Side-chain replacements in an antibody Fv against an MBD domain-containing protein

The target was an MBD domain-containing protein from Strigamia maritima, possibly a single domain of it. The site comprised a helix and its flanking loops.

Target sequence: MRKKPTQPVSIPPFKPRSKVERAPVPGKSGWIREQVQHQSGATAGQWVVYFYPPGQQVKLRSRPEVRSYCENELNEPYVAADYD

Starting Fv: VH: EVQLQESGPSLVKPSQTLSLTCSVTGDSVSKHSWSWIRKFPGNKLEYMGYILYNGYTSYHPSLKSRISITRDTSKNQYYLQLNSVTTEDTATYYCASRSGYVWGAGTTVTVSS VL: DIVLTQSPATLSVTPGDSVSLSCRASQSVSFFLHWYQQKSHESPRLLIKYASILLSGIPSRFSGSGSGTDFTLSINSVETEDFGMYFCQQTLQSPKTFGGGTKLEIK

Predicted complex (target, then binder):
Amino acid sequence: MRKKPTQPVSIPPFKPRSKVERAPVPGKSGWIREQVQHQSGATAGQWVVYFYPPGQQVKLRSRPEVRSYCENELNEPYVAADYD
Amino acid sequence: EVQLQESGPSLVKPSQTLSLTCSVTGDSVSKHSWSWIRKFPGNKLEYMGYILYNGYTSYHPSLKSRISITRDTSKNQYYLQLNSVTTEDTATYYCASRSGYVWGAGTTVTVSS
Amino acid sequence: DIVLTQSPATLSVTPGDSVSLSCRASQSVSFFLHWYQQKSHESPRLLIKYASILLSGIPSRFSGSGSGTDFTLSINSVETEDFGMYFCQQTLQSPKTFGGGTKLEIK
């Protein structure tokens, strides 16, 4: 098996018109949770959560994406409550 | 370096059970998740299912009634069992890591009278 | 099941040509689309994961692009060792599925 990188994914630069909050995911080493508030469009004012996993430099935008990444890339089960 | 090798019969009669072994070297079978994939004549690939490091399995819905994937940590092997085979199960069978990074060489199984 | 449709079925080229192989999904797979190469008498080899991430050791003439339903594998200046079958695979939804493949052959 190929070894995964041990360094956390870099957080993208802050955009001036978006509210962005980032924090480590409790109990999930190397995971970053990012909360972004939409400023326009049909979803304005809604908060969207993204996840950045350890290893590959990818942005996970939904629970199916987090599940697939955990199960296929990290070789671990997906527990939805870990990503609330 | 992890290596995988399939073994088992090359010919199985219809209605019998196909049993294949994947031998794993270079790491413990219990540390990773493993899959079986087959390639039919005509180059169609099918992802048959997998076994997780903790023993949980998941199978292709069309195979779920007749497939079993198991492992034996002491032998460092995992297995495919496919019951009630027909000629439509003729294929090259691969074991692979679930991530797709490492594959066995494949073994061709013909189902014929 | 998510159906992946690869086109063309066969691509006949001369070494040095640049080519693009298409994979189209029956519904969005986001970026959970991967590319494999399989040469005659070999097992599949993962080239690109998550649409565009080139695996270590794969020549830089290979690249991938796309998201959602439309994906492309590009080979800039095909070399003789590149001839063989190319498959796309989606891993967003179970069951994981493969495309029907594109055969890259010498003209």

Binder residues are marked HC (heavy chain) or LC (light chain), and unmarked residues are the target's. Numbering is sequential along each chain. All structures and changes in binding were computed, and none was measured. Each variant was compared with the parent sequence, the best design up to that point.

1. The first variant was HC p.Tyr53Phe + LC p.Tyr50Trp. HC Tyr53 lay against Asn75, Glu76 and Pro77, while LC Tyr50 touched Tyr69 and hydrogen-bonded to Glu73. Predicted affinity fell. No reliable binding geometry emerged; the larger indole may have crowded the helix, although neither replacement was tested alone.

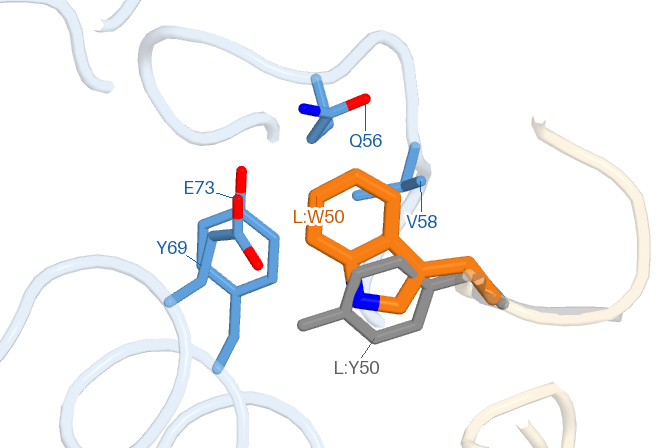
LC p.Tyr50Trp is overlaid on the parent pose, with the old side chain gray, the new one orange, and target Gln56, Val58, Tyr69 and Glu73 blue. Each close-up shows one of several predicted models, with close polar atoms joined by dashes; some don't hold up in repeat predictions, and the text doesn't count them.

2. HC p.His32Val + LC p.Tyr50Arg changed a histidine that grazed Asn75 and the same tyrosine beside Tyr69 and Glu73. The pair was predicted to impair binding. Its contacts were uncertain, but a positive charge near Glu73 may have been a poor exchange for aromatic packing.

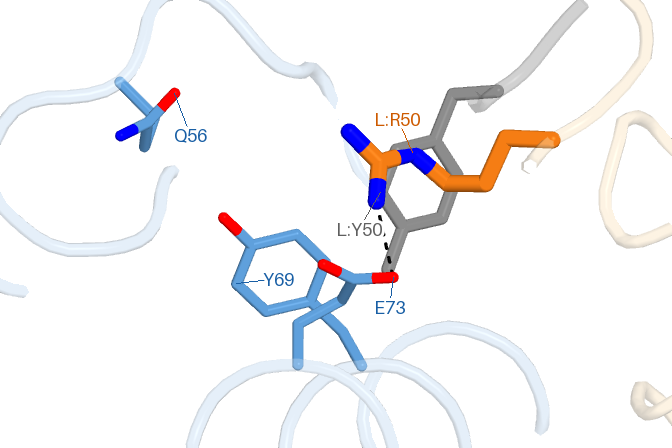
LC p.Tyr50Arg is shown with Gln56, Tyr69 and Glu73.

3. In LC p.Phe31Leu + LC p.Lys96Tyr, the original phenylalanine rested on Val58, Lys59 and Leu60, and the lysine hydrogen-bonded to Asn72. Predicted affinity fell sharply. The Fv could not be placed reliably; leucine perhaps covered less of the loop, and tyrosine lacked lysine's flexible reach.

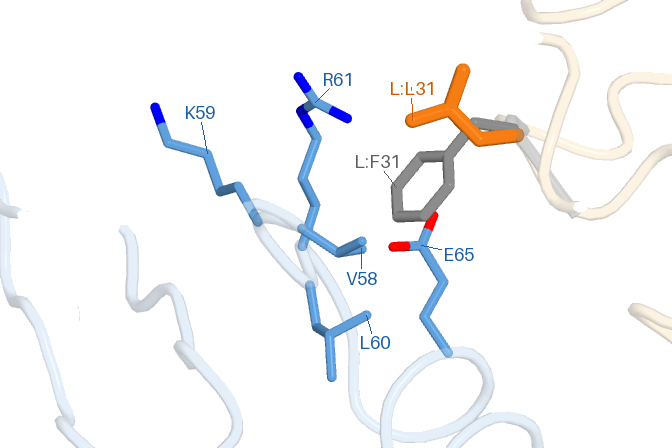
LC p.Phe31Leu is shown with Val58, Lys59 and Leu60.

4. HC p.Ser33Gly + LC p.Lys49Arg replaced a serine hydrogen-bonded to Asn75 and a framework lysine salt-bridged to Glu73. Modelled affinity fell, and the interface was left undefined. Glycine removed a hydroxyl and may have loosened CDR-H1, while arginine kept the charge in a bulkier form.

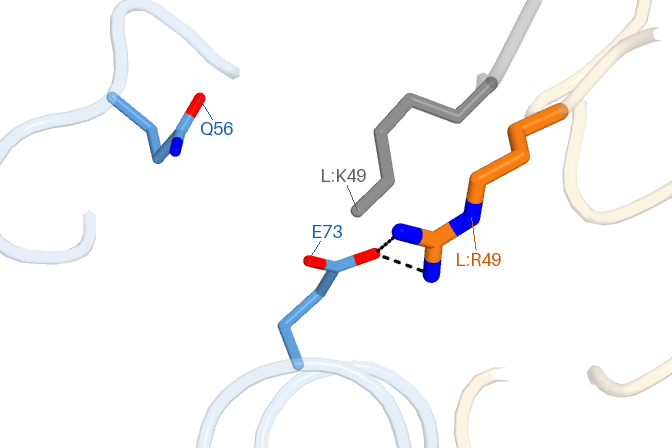
LC p.Lys49Arg appears with Gln56 and Glu73.

5. HC p.Ser33Val + LC p.Phe31Asp altered the serine bonded to Asn75 and the ring lying along Val58 to Leu60. This was predicted to impair binding severely. No dependable structure resulted, but valine lacked the hydroxyl, and a carboxylate probably suited the nonpolar Val58 and Leu60 poorly.

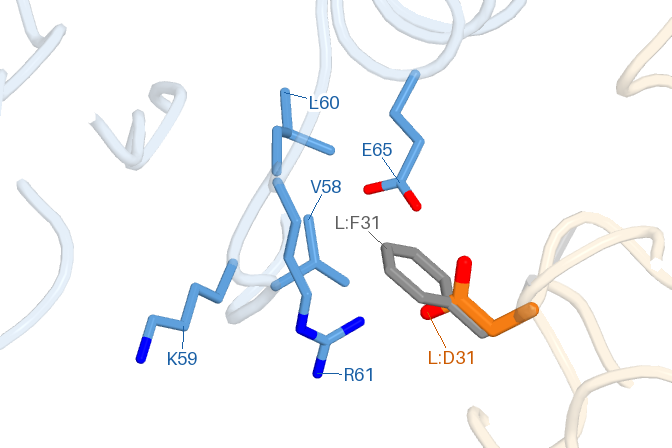
LC p.Phe31Asp is overlaid on the parent pose beside Val58, Lys59 and Leu60.

6. HC p.Lys31Ser + HC p.His32Asn exchanged adjacent CDR-H1 residues that only brushed Asn75. Predicted affinity rose, and the variant became the parent sequence. HC Ser31 made a backbone hydrogen bond with Asn75, HC Asn32 also bonded to it, and LC Phe32 gained contact with Leu60. Smaller polar residues probably fitted better around the Asn75 amide, which can both donate and accept hydrogen bonds.

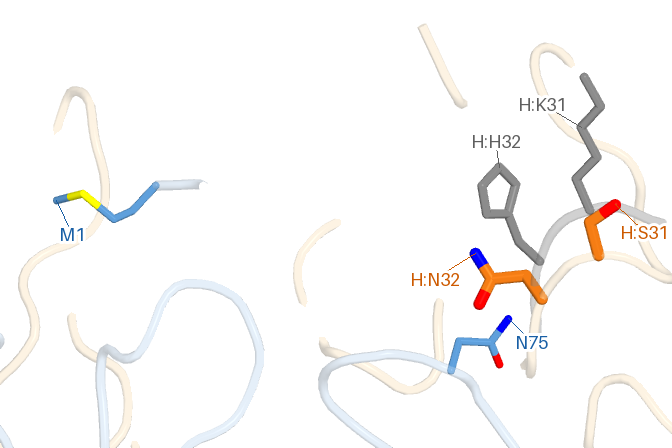
HC p.Lys31Ser + HC p.His32Asn is shown with Met1 and Asn75.

7. Next came HC p.Arg98Lys + LC p.Ser30His. The CDR-H3 arginine formed a salt bridge with Glu71 and hydrogen bonds to its backbone and to Asn72; the serine bonded to Glu65. Predicted affinity fell steeply. The new contacts were unresolved, but lysine's single amine probably could not reproduce the guanidinium network.

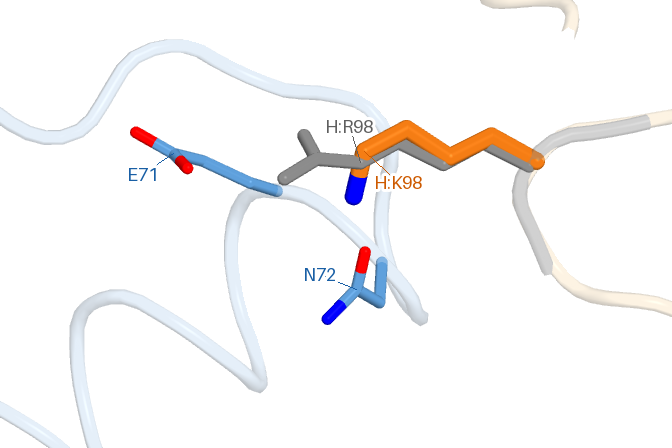
HC p.Arg98Lys is overlaid on the parent pose beside Glu71 and Asn72.

8. HC p.Arg98Trp + LC p.Phe32Trp replaced the arginine holding Glu71 and Asn72 and a ring seated among Leu60, Glu65, Ser68 and Tyr69. The combination was predicted to impair binding greatly. No clear arrangement was found; a lost salt bridge and an oversized ring were both plausible causes.

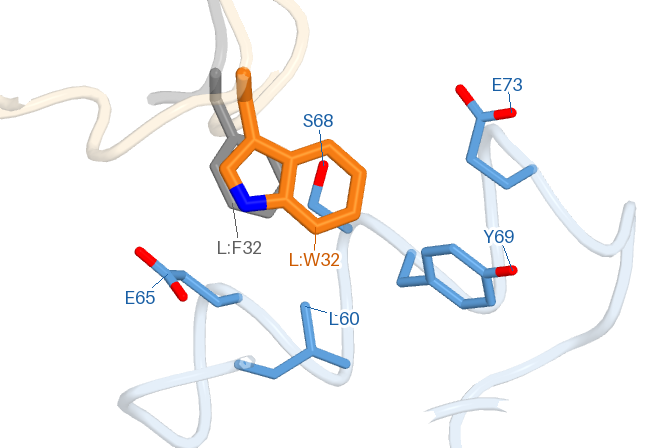
LC p.Phe32Trp appears with Leu60, Glu65, Ser68 and Tyr69.

9. HC p.Tyr53Arg + LC p.Ser30Pro changed the tyrosine along Asn75 to Pro77 and the serine bonded to Glu65. Computed affinity fell. HC Arg53 formed a salt bridge with Glu76, LC Pro30 touched Glu65, and HC Leu52 and HC Asn54 reached Pro77. However, HC Ser33 traded a hydrogen bond to Asn75 for packing, and LC Tyr50 lost contact with Val58. The new charge pair apparently did not repay the losses.

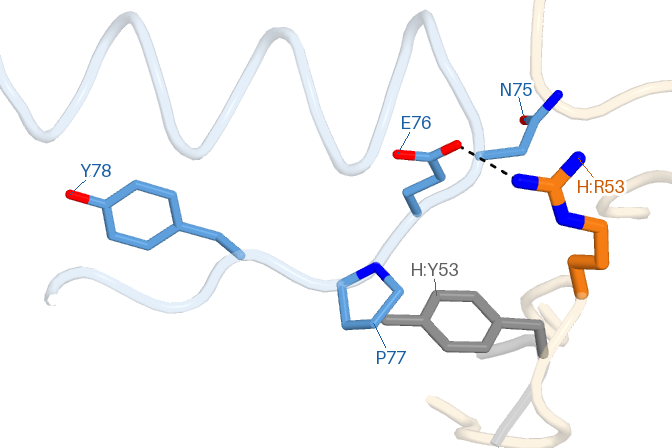
HC p.Tyr53Arg is shown with Asn75, Glu76 and Pro77.

10. LC p.Phe31His + LC p.Phe32Leu replaced both CDR-L1 rings, which together covered Val58 to Leu60, Glu65, Ser68 and Tyr69. A large fall in predicted affinity followed. The complex was poorly defined, perhaps because a more polar ring and a smaller aliphatic group offered too little nonpolar surface.

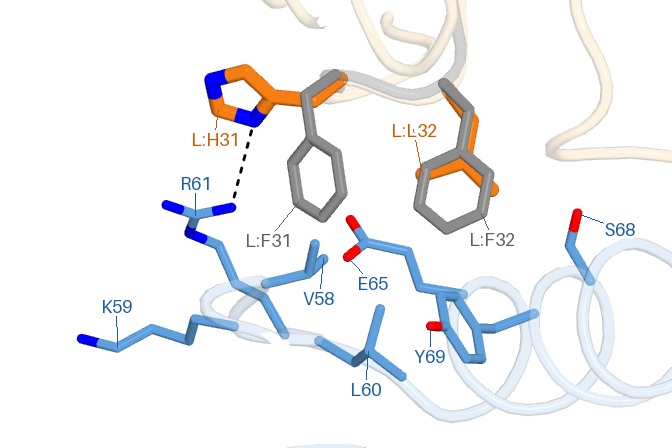
LC p.Phe31His + LC p.Phe32Leu appears with Val58, Leu60, Glu65 and Tyr69.

11. In HC p.Ser99Ala + LC p.Phe32Tyr, the serine had scarcely reached Asn72, whereas the phenylalanine had pressed against Leu60 and the helix. Predicted affinity fell markedly, with no trustworthy placement. The added hydroxyl may have lacked room, though the one removed from CDR-H3 could also have mattered.

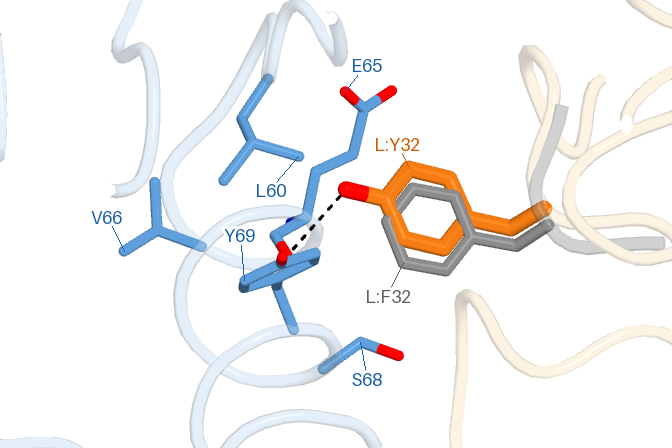
LC p.Phe32Tyr is shown with Leu60, Glu65, Ser68 and Tyr69.

12. HC p.Tyr101Lys + LC p.Ser30His replaced hydrogen-bond partners of Glu73 and Glu65, respectively. The variant was predicted to impair binding substantially. Its geometry remained uncertain; side-chain fit may have counted for more than extra positive charge near these glutamates.

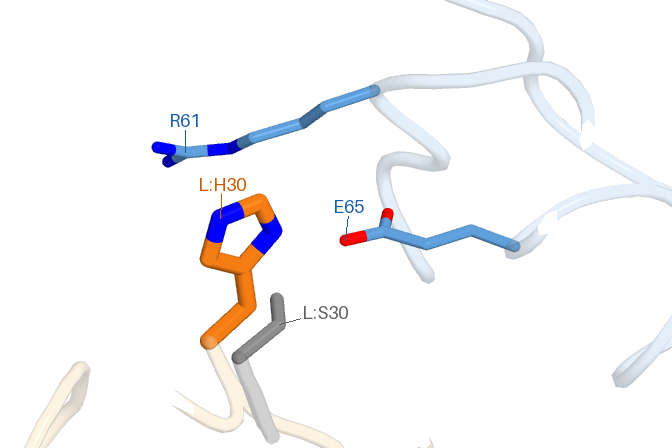
LC p.Ser30His appears with Arg61 and Glu65.

13. LC p.Phe31Ala + LC p.Lys49Tyr changed the ring on Val58 to Leu60 and the lysine paired with Glu73. Predicted affinity fell far below that of the parent sequence. New contacts could not be assigned, but giving up both loop packing and a salt bridge was a likely cause.

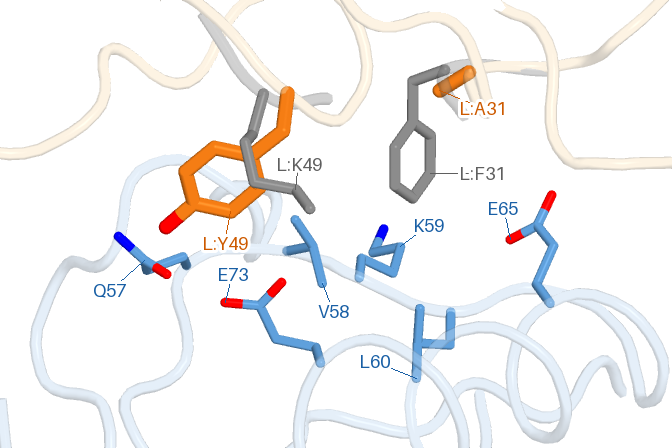
LC p.Phe31Ala + LC p.Lys49Tyr is overlaid on the parent pose beside Val58, Leu60 and Glu73.

14. HC p.Arg98Tyr + LC p.Phe32Tyr put tyrosines in place of the arginine at Glu71 and Asn72 and the ring against Leu60 and the helix. Modelled affinity fell sharply, and no settled orientation emerged. Together with variant 11, this cast suspicion on LC Tyr32 without isolating its effect.

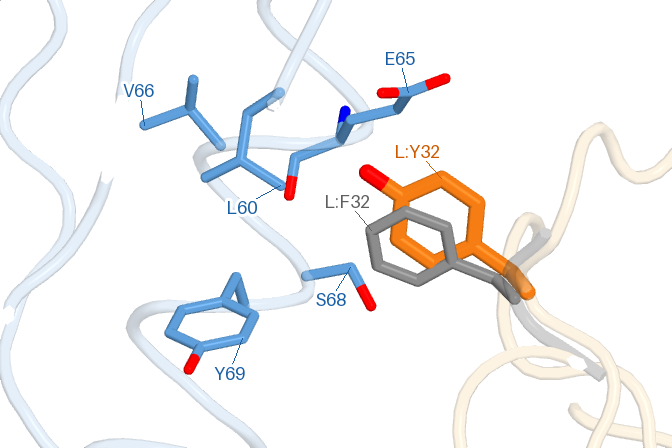
LC p.Phe32Tyr is overlaid on the parent pose beside Leu60, Glu65, Ser68 and Tyr69.

15. HC p.Arg98Lys + LC p.Phe32Asn altered the same two helix-contacting residues. These replacements were predicted to impair binding severely. The interface was unresolved; as in variant 7, charge alone may not have substituted for arginine, and asparagine offered little nonpolar surface.

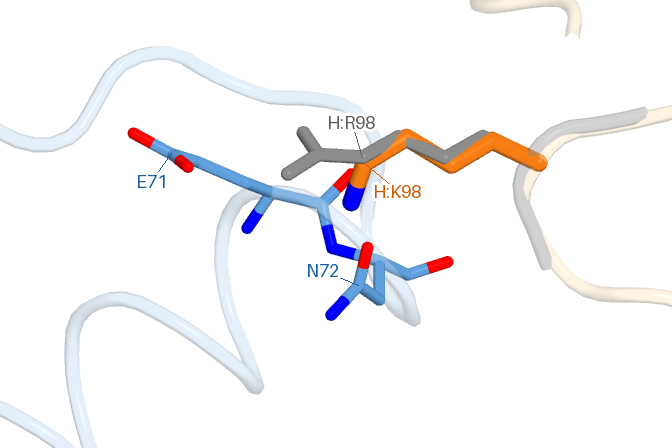
HC p.Arg98Lys is overlaid on the parent pose with Glu71 and Asn72.

16. LC p.Tyr50Phe + LC p.Ile53Asn lay in CDR-L2, where the tyrosine touched Val58 and Tyr69 and hydrogen-bonded to Glu73, and the isoleucine touched Gln57. Predicted affinity rose greatly, making this the parent sequence. LC Phe50 nestled among Gln56, Val58, Tyr69 and Glu73, and LC Asn53 hydrogen-bonded to the Gln57 backbone. The Fv also shifted: HC Ser33, HC Tyr50 and HC Leu52 gained packing against Asn75, while HC Asn32 lost its bond there and HC Tyr53 left Asn75 and Pro77. A compact ring and an amide able to bond to loop backbone probably allowed a better overall seating, though their contributions could not be separated.

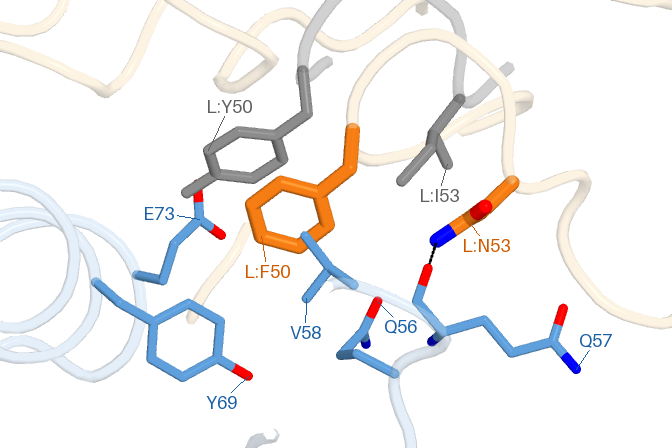
LC p.Tyr50Phe + LC p.Ile53Asn is shown with Gln56, Gln57, Val58, Tyr69 and Glu73.

17. HC p.Leu52Arg + LC p.Phe31Pro replaced a leucine against Asn75 and Glu76 and a phenylalanine that no longer touched the target consistently. The pair was predicted to improve binding and was kept. HC Arg52 extended the packing to Pro77, without a salt bridge to Glu76, and LC Pro31 met Val58. LC Phe32 and LC Asn53 gained packing against Glu73 and Gln57, respectively, while LC Ser30 lost its bond to Glu65. Arginine's length may have helped, and the earlier shift had probably made the LC Phe31 ring dispensable.

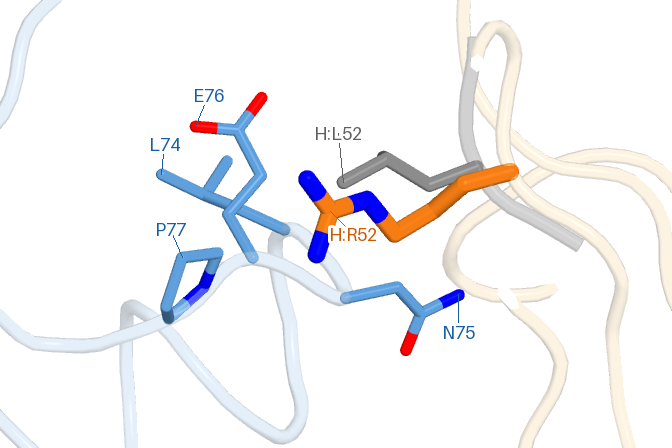
HC p.Leu52Arg appears with Leu74, Asn75, Glu76 and Pro77.

Variant 17 was the best design, with predicted affinity far above that of the starting Fv. It carried HC p.Lys31Ser + HC p.His32Asn + HC p.Leu52Arg + LC p.Phe31Pro + LC p.Tyr50Phe + LC p.Ile53Asn.

Final Fv: VH: EVQLQESGPSLVKPSQTLSLTCSVTGDSVSSNSWSWIRKFPGNKLEYMGYIRYNGYTSYHPSLKSRISITRDTSKNQYYLQLNSVTTEDTATYYCASRSGYVWGAGTTVTVSS VL: DIVLTQSPATLSVTPGDSVSLSCRASQSVSPFLHWYQQKSHESPRLLIKFASNLLSGIPSRFSGSGSGTDFTLSINSVETEDFGMYFCQQTLQSPKTFGGGTKLEIK

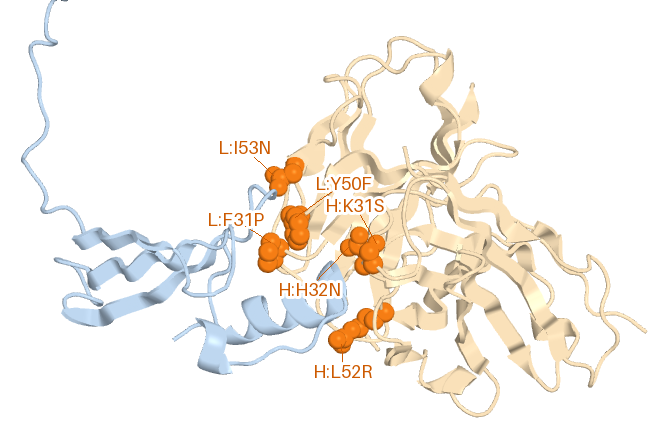
The final complex is shown with the target pale blue, the binder pale orange and the replaced side chains as orange spheres.

The predictions favored a binder that surrounded Glu73 with a positive charge from LC Lys49 and hydrogen bonds from LC His34, LC Thr91 and HC Ser99. Plain phenyl rings at LC 32 and LC 50 covered Tyr69 and its neighbours. One loop was met by an amide at LC 53, bonded to the Gln57 backbone, and a compact proline at LC 31 against Val58. The other, Asn75 to Pro77, was met by a small hydroxyl at HC 33, a ring at HC 50 and a long side chain at HC 52, with LC Lys96 linking Asn72 and Asn75.

The predictions disfavored variants that replaced LC Phe32, LC Lys49, LC Ser30, HC Ser33 or HC Arg98 (which ended against Glu73 and Leu74), or that put tryptophan or arginine at LC 50. Variants replacing LC Phe31 fared poorly while that ring still engaged the loop. Because every replacement came paired with another, these preferences for individual positions remained inferences.